# An antibody Fv against a DUF5678 domain protein

## The starting interface

Our target was a DUF5678 domain-containing protein from the DPANN group, possibly just one domain of it. The binder was an antibody Fv. All structures and effects on binding here were judgments of a structure prediction model, and none was measured.

Target: MEQSQELELLNGFEKDSAWFHEHINKLRGEGFTGRFVAIKGSKPIASGEKMDSVIKEIEKIGENPSFIFIEFVHPEGYTLIL

Starting design: VH: QVQLQESGPGLVKPSETLSLTCTVSGGSLHINRLYWGWIRQPPGKGLEWIGSIDFSGTAYYNPSLKSRVTISVDTSKNQFSLKMNSMTAADTAVYYCARLFELPHPSSSSFYANVISYWGQGTLVTVSS VL: QSALTQPPSVSGAPGQRVAISCTGSSANIGAGYSVHWYQQLPRTAPKLLIYGNSARRSGVPDRFSGSQSGTSASLVITGLQPEDEADYFCQSLDSSLNAEVFGTGTKVTVL

The two are predicted to dock like this:
Amino acid sequence: MEQSQELELLNGFEKDSAWFHEHINKLRGEGFTGRFVAIKGSKPIASGEKMDSVIKEIEKIGENPSFIFIEFVHPEGYTLIL
Amino acid sequence: QVQLQESGPGLVKPSETLSLTCTVSGGSLHINRLYWGWIRQPPGKGLEWIGSIDFSGTAYYNPSLKSRVTISVDTSKNQFSLKMNSMTAADTAVYYCARLFELPHPSSSSFYANVISYWGQGTLVTVSS
Amino acid sequence: QSALTQPPSVSGAPGQRVAISCTGSSANIGAGYSVHWYQQLPRTAPKLLIYGNSARRSGVPDRFSGSQSGTSASLVITGLQPEDEADYFCQSLDSSLNAEVFGTGTKVTVL
């Protein structure tokens, strides 16, 4: 069965999400502010101003976008606006 | 790290419109594979999915409620909202906002069930007649 | 009536095993839609325990396990602990209702 893929999808997404949030200031310093960034293996593998651009870049490098964490790198302070 | 916080009135008069807002922190609304939803729980009862909206603004509604529900998103404020018209006493419930994660079905690309990965704390809405 | 039916309550002593059934139909679990399980402690929001029939959310103890067969699913708690006393809900998609549906809920009591 395909249970191993389902097991890894949410847990893997959340592991990458935790890494992203822990390192968001580093990503800002690397010039990703205001861009969507794809993360694999604790590093950026693609980025773009729009989600479609990031998906196309992920496909170009031979990865499946359905299994890759993507998040927007907010300017510092904007994620705290309520 | 992702947090969801409901805000809005706790008391609504019969026949009026409920308006709730969910503020998301620790993550962007504008993300592939995520849906943002509303679920309610009448006191002492079970859970009911109201509807969800994806990052592009496409909304999906429980057909039993669809005629009186609107869900919208404001990406500039990292918020999404629920409007529910024509409230009655039967609508008294705790309302939760939620983050849903699209789980691709292993047996077919046309089958999937969204899983609720984060829930807000809930806000009690009482419809007083 | 409800698309997914659960026993109203189950109980067990500390250390024992309890099982919670989630009975569906050909329109939901029987159509191949995954089952997810949530724990709701008193006066709190639900939280995800099991997704995709059997996958444990990160941080959920391995004494929680899920399975699916036919039109039904099951959540099993082994080594029952006092903190497991809560309400438990299953959830899936129903194609005839065109909606996410929740089970009727099961109260687990630790004796």
């Amino acid at each position: 069965m395909e249970q191993s893929q389902e097991l890894e999808l949410l847990n893997g997404f959340e592991k990458d999400s935790a890494w992203f949030h822990e390192h968001i200031n580093k990503l800002r310093g690397e010039g990703f502010t205001g861009r969507f960034v794809a993360i694999k293996g604790s590093k950026p593998i693609a980025s773009g101003e729009k989600m479609d651009s990031v998906i196309k870049e992920i496909e170009k490098i031979g990865e499946n976008p359905s299994f890759i964490f993507i998040e927007f790198v907010h300017p510092e302070g904007y994620t705290l606006i309520l | 790290q992702v947090q969801l916080q409901e805000s809005g009135p706790g008391l609504v008069k019969p026949s009026e419109t409920l308006s709730l807002t969910c503020t998301v922190s620790g993550g962007s609304l504008h993300i592939n594979r995520l849906y943002w939803g509303w679920i309610r729980q009448p006191p002492g009862k079970g859970l009911e999915w109201i509807g969800s909206i994806d990052f592009s603004g496409t909304a999906y509604y429980n057909p039993s409620l669809k005629s009186r529900v609107t869900i919208s998103v404001d990406t500039s404020k990292n918020q999404f909202s629920l409007k529910m018209n024509s409230m009655t006493a039967a609508d008294t419930a705790v309302y939760y906002c939620a983050r849903l994660f699209e789980l691709p079905h292993p047996s077919s690309s046309s089958f999937y069930a969204n899983v609720i990965s984060y829930w807000g704390q809930g806000t009690l809405v009482t419809v007083s007649s | 009536q409800s698309a997914l039916t659960q026993p109203p309550s189950v109980s067990g002593a500390p250390g024992q095993r309890v099982a919670i059934s989630c009975t569906g139909s050909s329109a939901n679990i029987g159509a191949g839609y995954s089952v997810h399980w949530y724990q709701q402690l008193p006066r709190t929001a639900p939280k995800l325990l099991i997704y995709g029939n059997s996958a444990r959310r990160s941080g959920v103890p391995d004494r929680f396990s899920g399975s699916q067969s036919g039109t039904s699913a099951s959540l099993v708690i082994t080594g029952l602990q006092p903190e497991d006393e809560a309400d438990y809900f299953c959830q899936s998609l129903d194609s005839s209702l065109n909606a996410e549906v929740f089970g009727t809920g099961t109260k687990v009591t630790v004796l």

Binder residues carry HC or LC, for heavy or light chain, and unlabelled residues belong to the target. Numbering is sequential along each chain.

At the start, CDR-H3 lay against the target's N-terminal helix, covering Leu9, Leu10 and Phe13. The light chain met the same helix around Leu7 and Asn11, and each chain offered an arginine to Glu14. CDR-H1 reached across to Phe36 and Glu71, on the target's strands. A script chose the mutations, applying them in each round to the best design so far, the template.

## CDR-H1 and the light chain

Round 1 combined HC L34Q with LC R57A. HC Leu34, in CDR-H1, had rested against Phe13, while LC Arg57, in CDR-L2, formed a salt bridge with Glu14. The pair underperformed in silico and was dropped. The model could not place this binder reliably. Losing a hydrophobic contact or a charge pair could each have hurt, and the two could not be separated.

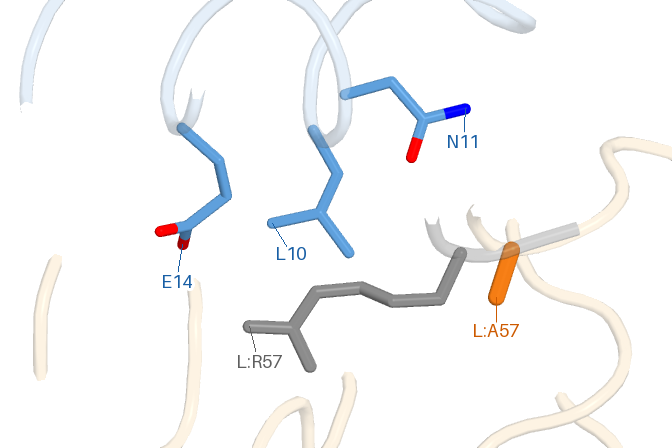
LC R57A near Leu10, Asn11 and Glu14, with the old side chain gray, the new one orange and target residues blue. Here and below, any dashes link polar atoms that lie close in one sampled model; the discussion ignores those that don't recur across predictions.

Round 2 paired HC I31G with LC Y51L. HC Ile31 had touched Phe36 and Glu71, and the framework residue LC Tyr51 lay against Leu7, Leu10 and Asn11, hydrogen-bonding to the helix. This design outperformed the start in silico and became the template.

The binder shifted. LC Leu51 settled against Glu6, Leu7 and Leu10, while HC Gly31 only grazed the target. HC Asn32 gained hydrogen bonds to the backbone of Ile68 and Ile70, although backbone bonds from HC Gly26 and HC Ser28 were lost. Less bulk may have let CDR-H1 approach the strand, but neither mutation could be credited alone.

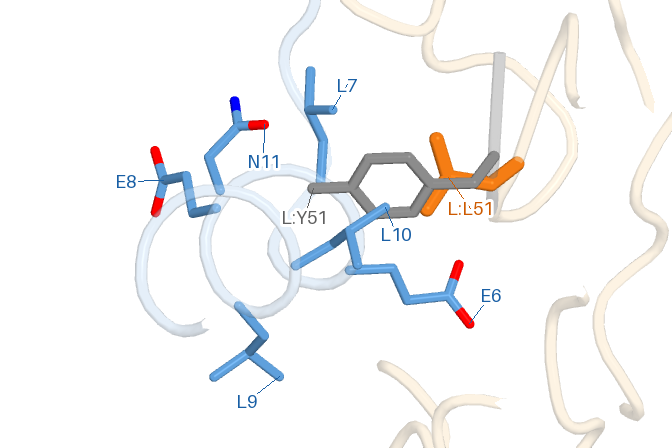
LC Y51L beside the target stretch from Glu6 to Asn11.

## Around Phe13 and Glu14

Round 3 tried HC L34M, replacing the leucine that touched Phe13. By the model, the variant was less likely to bind, so leucine stayed. Methionine reached the same ring and added no new partner. The contacts did not explain the decline, though a more flexible side chain may have cost more to hold in place.

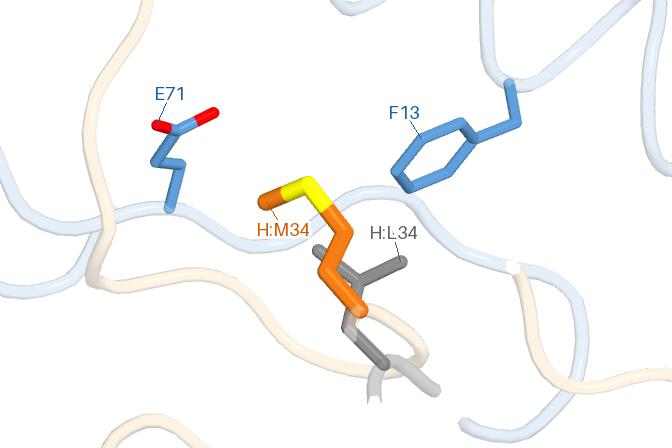
HC L34M with Phe13 and Glu71.

In round 4, the same leucine on Phe13 was replaced through HC L34R. The mutation was predicted to stabilize the complex greatly, and it entered the template.

HC Arg34 kept Phe13, added Phe69, hydrogen-bonded to the Ile70 backbone and formed a salt bridge with Glu71. Nearby, HC His30 gained a backbone bond with Phe72. Arginine probably suited this spot because its long stem could lie against aromatic rings while its charged tip reached polar partners on the strand.

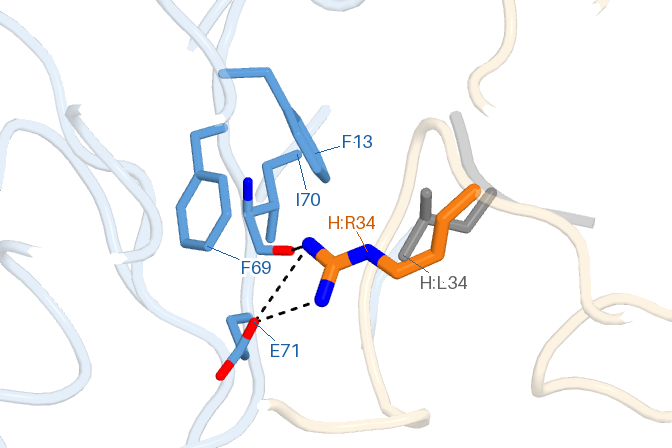
HC L34R among Phe13, Phe69, Ile70 and Glu71.

Round 5 introduced HC R99P at the base of CDR-H3, where the arginine touched Phe13 and paired with Glu14. It underperformed badly in silico and was discarded. Proline made no lasting contact with the target, and HC Tyr118 also lost its hold on Glu14. Besides removing the charge, proline restricts the backbone and lacks an amide hydrogen, so it may have distorted the loop.

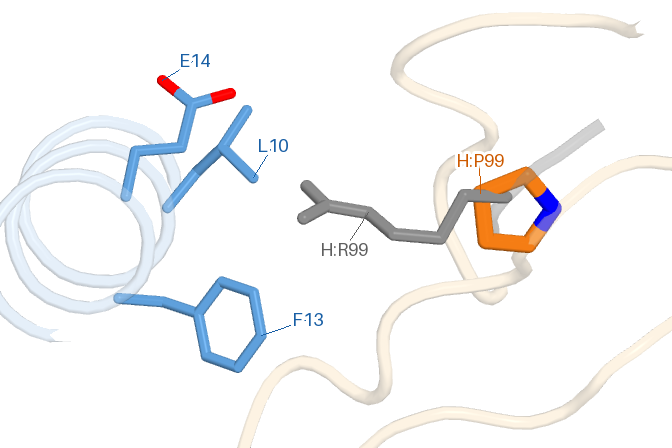
HC R99P near Leu10, Phe13 and Glu14.

Round 6 tested HC R34W, exchanging the arginine that linked Phe13 to Phe69, Ile70 and Glu71. The model rated this design far less likely to bind, and arginine remained. Tryptophan lay against Leu10, Phe13 and Glu14 on the helix, giving up those strand contacts, and the HC His30 bond to Phe72 disappeared. Extra helix contact apparently could not replace the link to the strand.

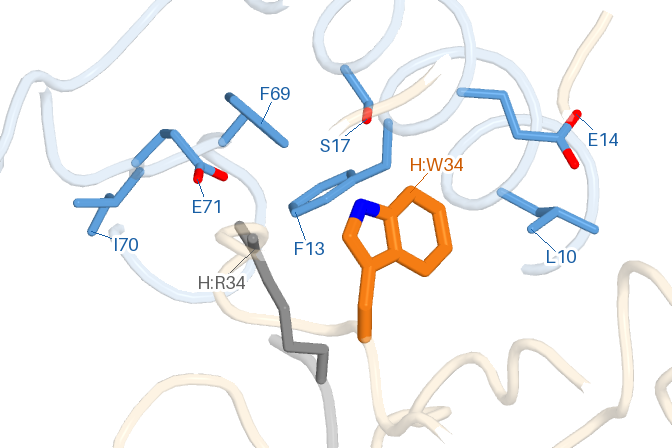
HC R34W with Leu10, Phe13, Glu14, Ser17 and Phe69 to Glu71.

## Along CDR-H1

Round 7 made HC G26S, at a glycine that only brushed His21. The predicted stability of the complex was essentially unchanged, and the template stood. Serine found no consistent partner, suggesting that this position lay at the margin of the interface.

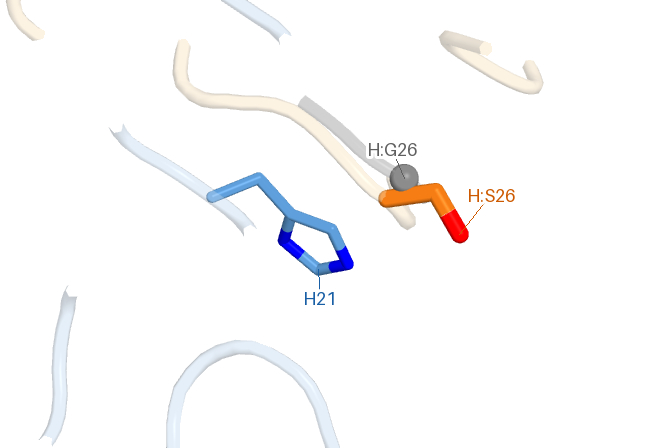
HC G26S near His21.

Round 8 brought HC N32I. The asparagine had contacted Met51 and Ile70 and hydrogen-bonded to the backbone of Ile68 and Ile70. A large destabilization was predicted, and the mutation was rejected. No trustworthy arrangement of the complex emerged. Isoleucine might look suited to such hydrophobic neighbours, but its side chain cannot form hydrogen bonds, which probably left the target's backbone groups without a partner.

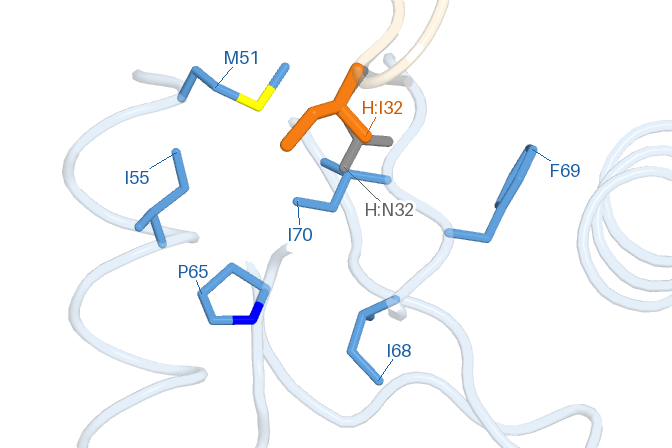
HC N32I with Met51, Ile55, Pro65 and Ile68 to Ile70.

Next door, round 9 made HC R33Y. This arginine lay against Phe13, Ser66 and Phe67 and hydrogen-bonded to the Ser66 backbone. The variant fell far below the template in silico and was set aside. Again the model could not settle on a binding position. A rigid ring plausibly failed to follow the flexible arginine's path between the helix and the loop.

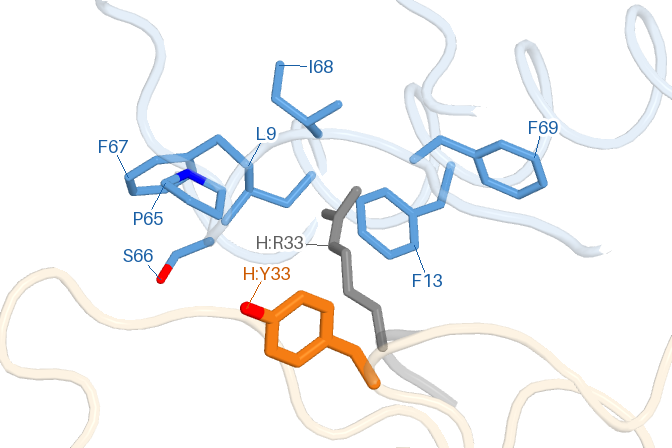
HC R33Y with Leu9, Phe13 and Pro65 to Phe69.

Round 10 tested HC H30M. The histidine touched Phe36, Phe72 and His74, and its backbone bonded with that of Phe72. By the model, the new design was more likely to bind, and it took over as the template.

Methionine kept all those contacts. Elsewhere, HC Ser28 regained its backbone bond to Glu71, while HC Tyr118 lost a hydrogen bond to Glu14. With the partners unchanged, the cause was uncertain, but a pliable, nonpolar side chain may have fitted this aromatic patch better.

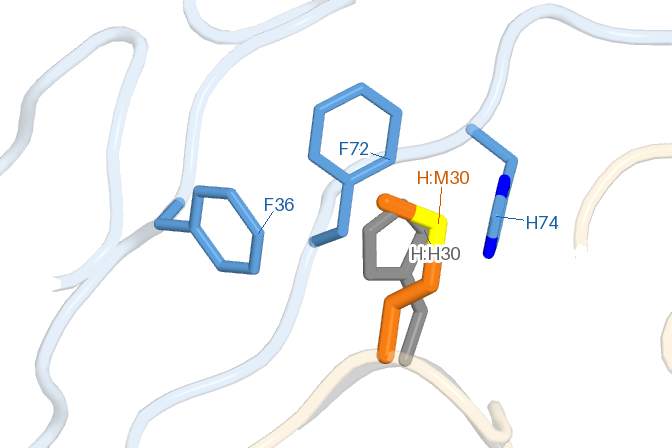
HC H30M against Phe36, Phe72 and His74.

Round 11 applied HC R34I to the arginine spanning Phe13, Phe69, Ile70 and Glu71. This was predicted to destabilize the complex, so it was not kept. Isoleucine touched only Phe13. Like leucine, methionine and tryptophan, it offered a hydrophobic surface without the polar tip that seemed to secure the strand.

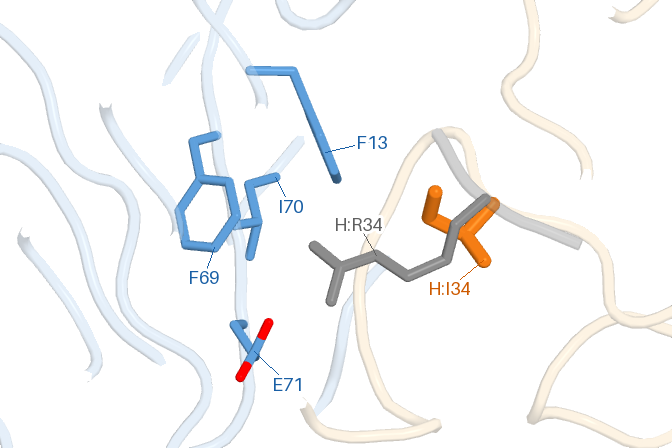
HC R34I with Phe13, Phe69, Ile70 and Glu71.

In round 12, HC G31Y replaced the glycine that skimmed Met51, Ile70 and Glu71. The design was much less likely to bind, by the model, and glycine stayed. The prediction gave no dependable placement. Glycine's faint contacts need not have meant spare room: with the loop so close to the strand, a tyrosine ring probably could not fit.

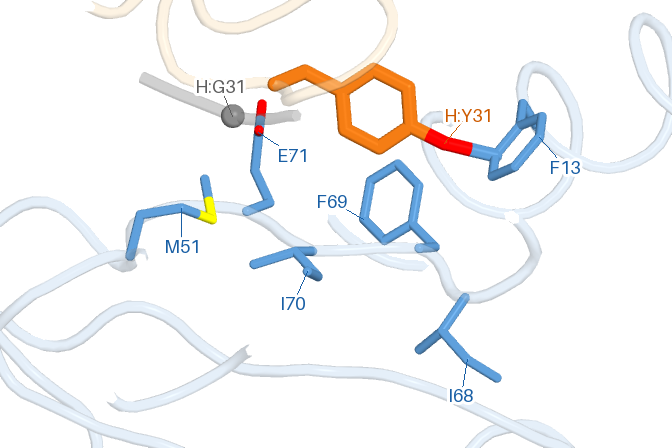
HC G31Y with Phe13, Met51 and Ile68 to Glu71.

## The helical face and its edges

Round 13 combined HC G27R/R99K. HC Gly27 had only grazed Glu71, whereas HC Arg99 touched Phe13 and paired with Glu14. The pair performed about as well as the template in silico and was not adopted.

HC Arg27 hydrogen-bonded to Ser17 and leaned on His21, but HC Lys99 held no stable contact. Gains and losses may have cancelled. Alternatively, that salt bridge was dispensable, and proline's earlier penalty came largely from its effect on the backbone.

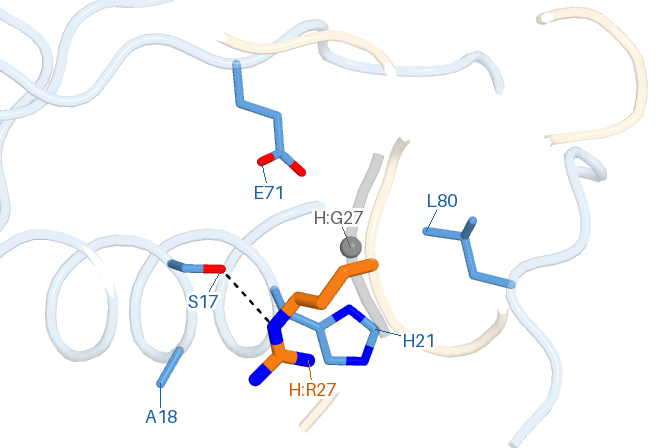
HC G27R with Ser17, Ala18, His21, Glu71 and Leu80.

Round 14 made LC S34R/R57K. LC Ser34, in CDR-L1, hydrogen-bonded to Glu6, and LC Arg57 touched Leu10 and paired with Glu14. The model found binding about equally likely, leaving the template in place. LC Arg34 formed a salt bridge with Glu6, while LC Lys57 kept Leu10 but lost Glu14, which HC Tyr118 hydrogen-bonded again. Trading one charge pair for another may have evened out.

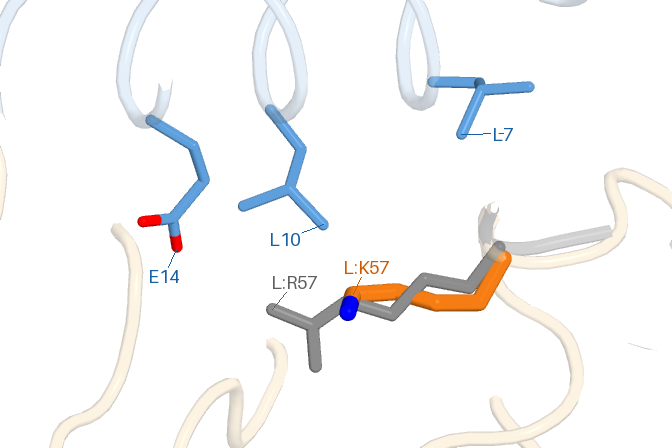
LC R57K near Leu7, Leu10 and Glu14.

Round 15 repeated HC G26S, now with HC Met30 present and the glycine still just brushing His21. It made no clear difference in silico and was left out. Serine lightly touched His21 and Leu80, and HC Ser28 lost its backbone bond to Glu71. The position again looked peripheral.

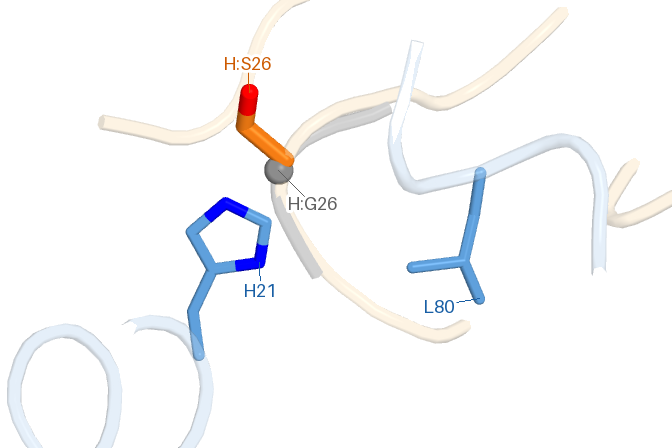
HC G26S near His21 and Leu80.

Round 16 tried HC Y112T in CDR-H3, where the tyrosine hydrogen-bonded to Gln5 and rested against Glu6. The complex was predicted to be about as stable as before, and the template was retained. Threonine scarcely reached Glu6, so these contacts near the start of the helix probably contributed little.

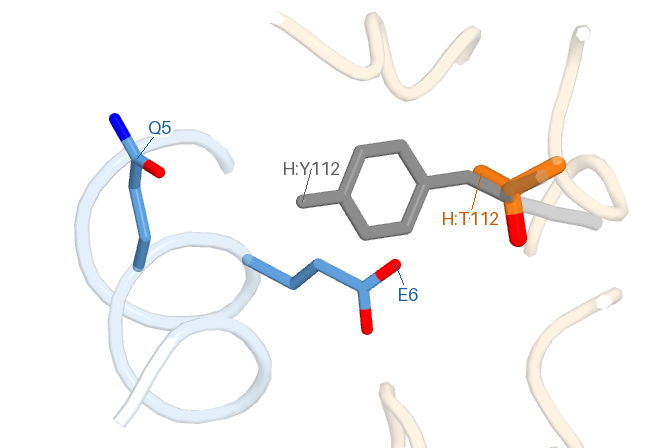
HC Y112T with Gln5 and Glu6.

Round 17 introduced HC F101R, replacing the CDR-H3 ring that covered Leu9, Leu10 and Phe13. It underperformed in silico, and phenylalanine was kept. Arginine retained only Phe13. HC Arg33 also lost its bond to Ser66, and LC Arg57 its salt bridge with Glu14. This hydrophobic patch probably preferred a broad nonpolar ring to a charged group.

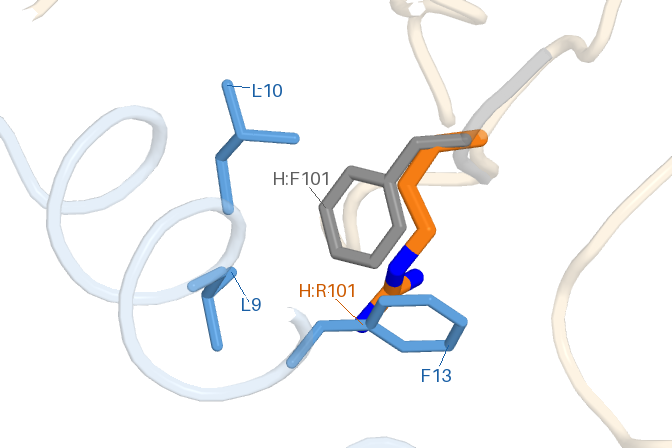
HC F101R against Leu9, Leu10 and Phe13.

## What the target asked of a binder

The best design was the template from round 10, carrying HC H30M/I31G/L34R and LC Y51L. It far outperformed the start in silico, and its interface was predicted with confidence.

Final design: VH: QVQLQESGPGLVKPSETLSLTCTVSGGSLMGNRRYWGWIRQPPGKGLEWIGSIDFSGTAYYNPSLKSRVTISVDTSKNQFSLKMNSMTAADTAVYYCARLFELPHPSSSSFYANVISYWGQGTLVTVSS VL: QSALTQPPSVSGAPGQRVAISCTGSSANIGAGYSVHWYQQLPRTAPKLLILGNSARRSGVPDRFSGSQSGTSASLVITGLQPEDEADYFCQSLDSSLNAEVFGTGTKVTVL

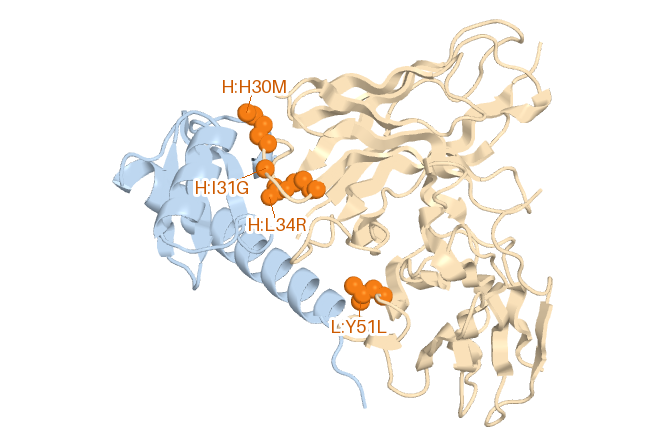
The whole final complex, with the target pale blue, the binder pale orange and side chains that differ from the start as orange spheres.

The predictions favored a CDR-H1 fitted closely to the target from Ser66 to Phe72. That meant methionine at HC 30 against the aromatic patch, little bulk at HC 31, and asparagine at HC 32 to bond with the target's backbone. Arginine at HC 33 linked Phe13 to the neighbouring loop. Arginine at HC 34, the largest gain from a single mutation, linked Phe13 to the strand and Glu71.

On the helix, the model favored phenylalanine at HC 101 over the leucines and Phe13. Leucine at LC 51 suited the same helix, although it was only tested together with HC I31G. Arginines at HC 99 and LC 57 paired with Glu14, but each gave way to lysine in a double mutant without a clear predicted cost. HC 26 and HC 112 tolerated the changes tried.

The predictions argued against bulky rings at HC 31, 33 and 34, hydrophobic replacements for the polar side chains at HC 32 and 34, proline at HC 99, and a positive charge at HC 101.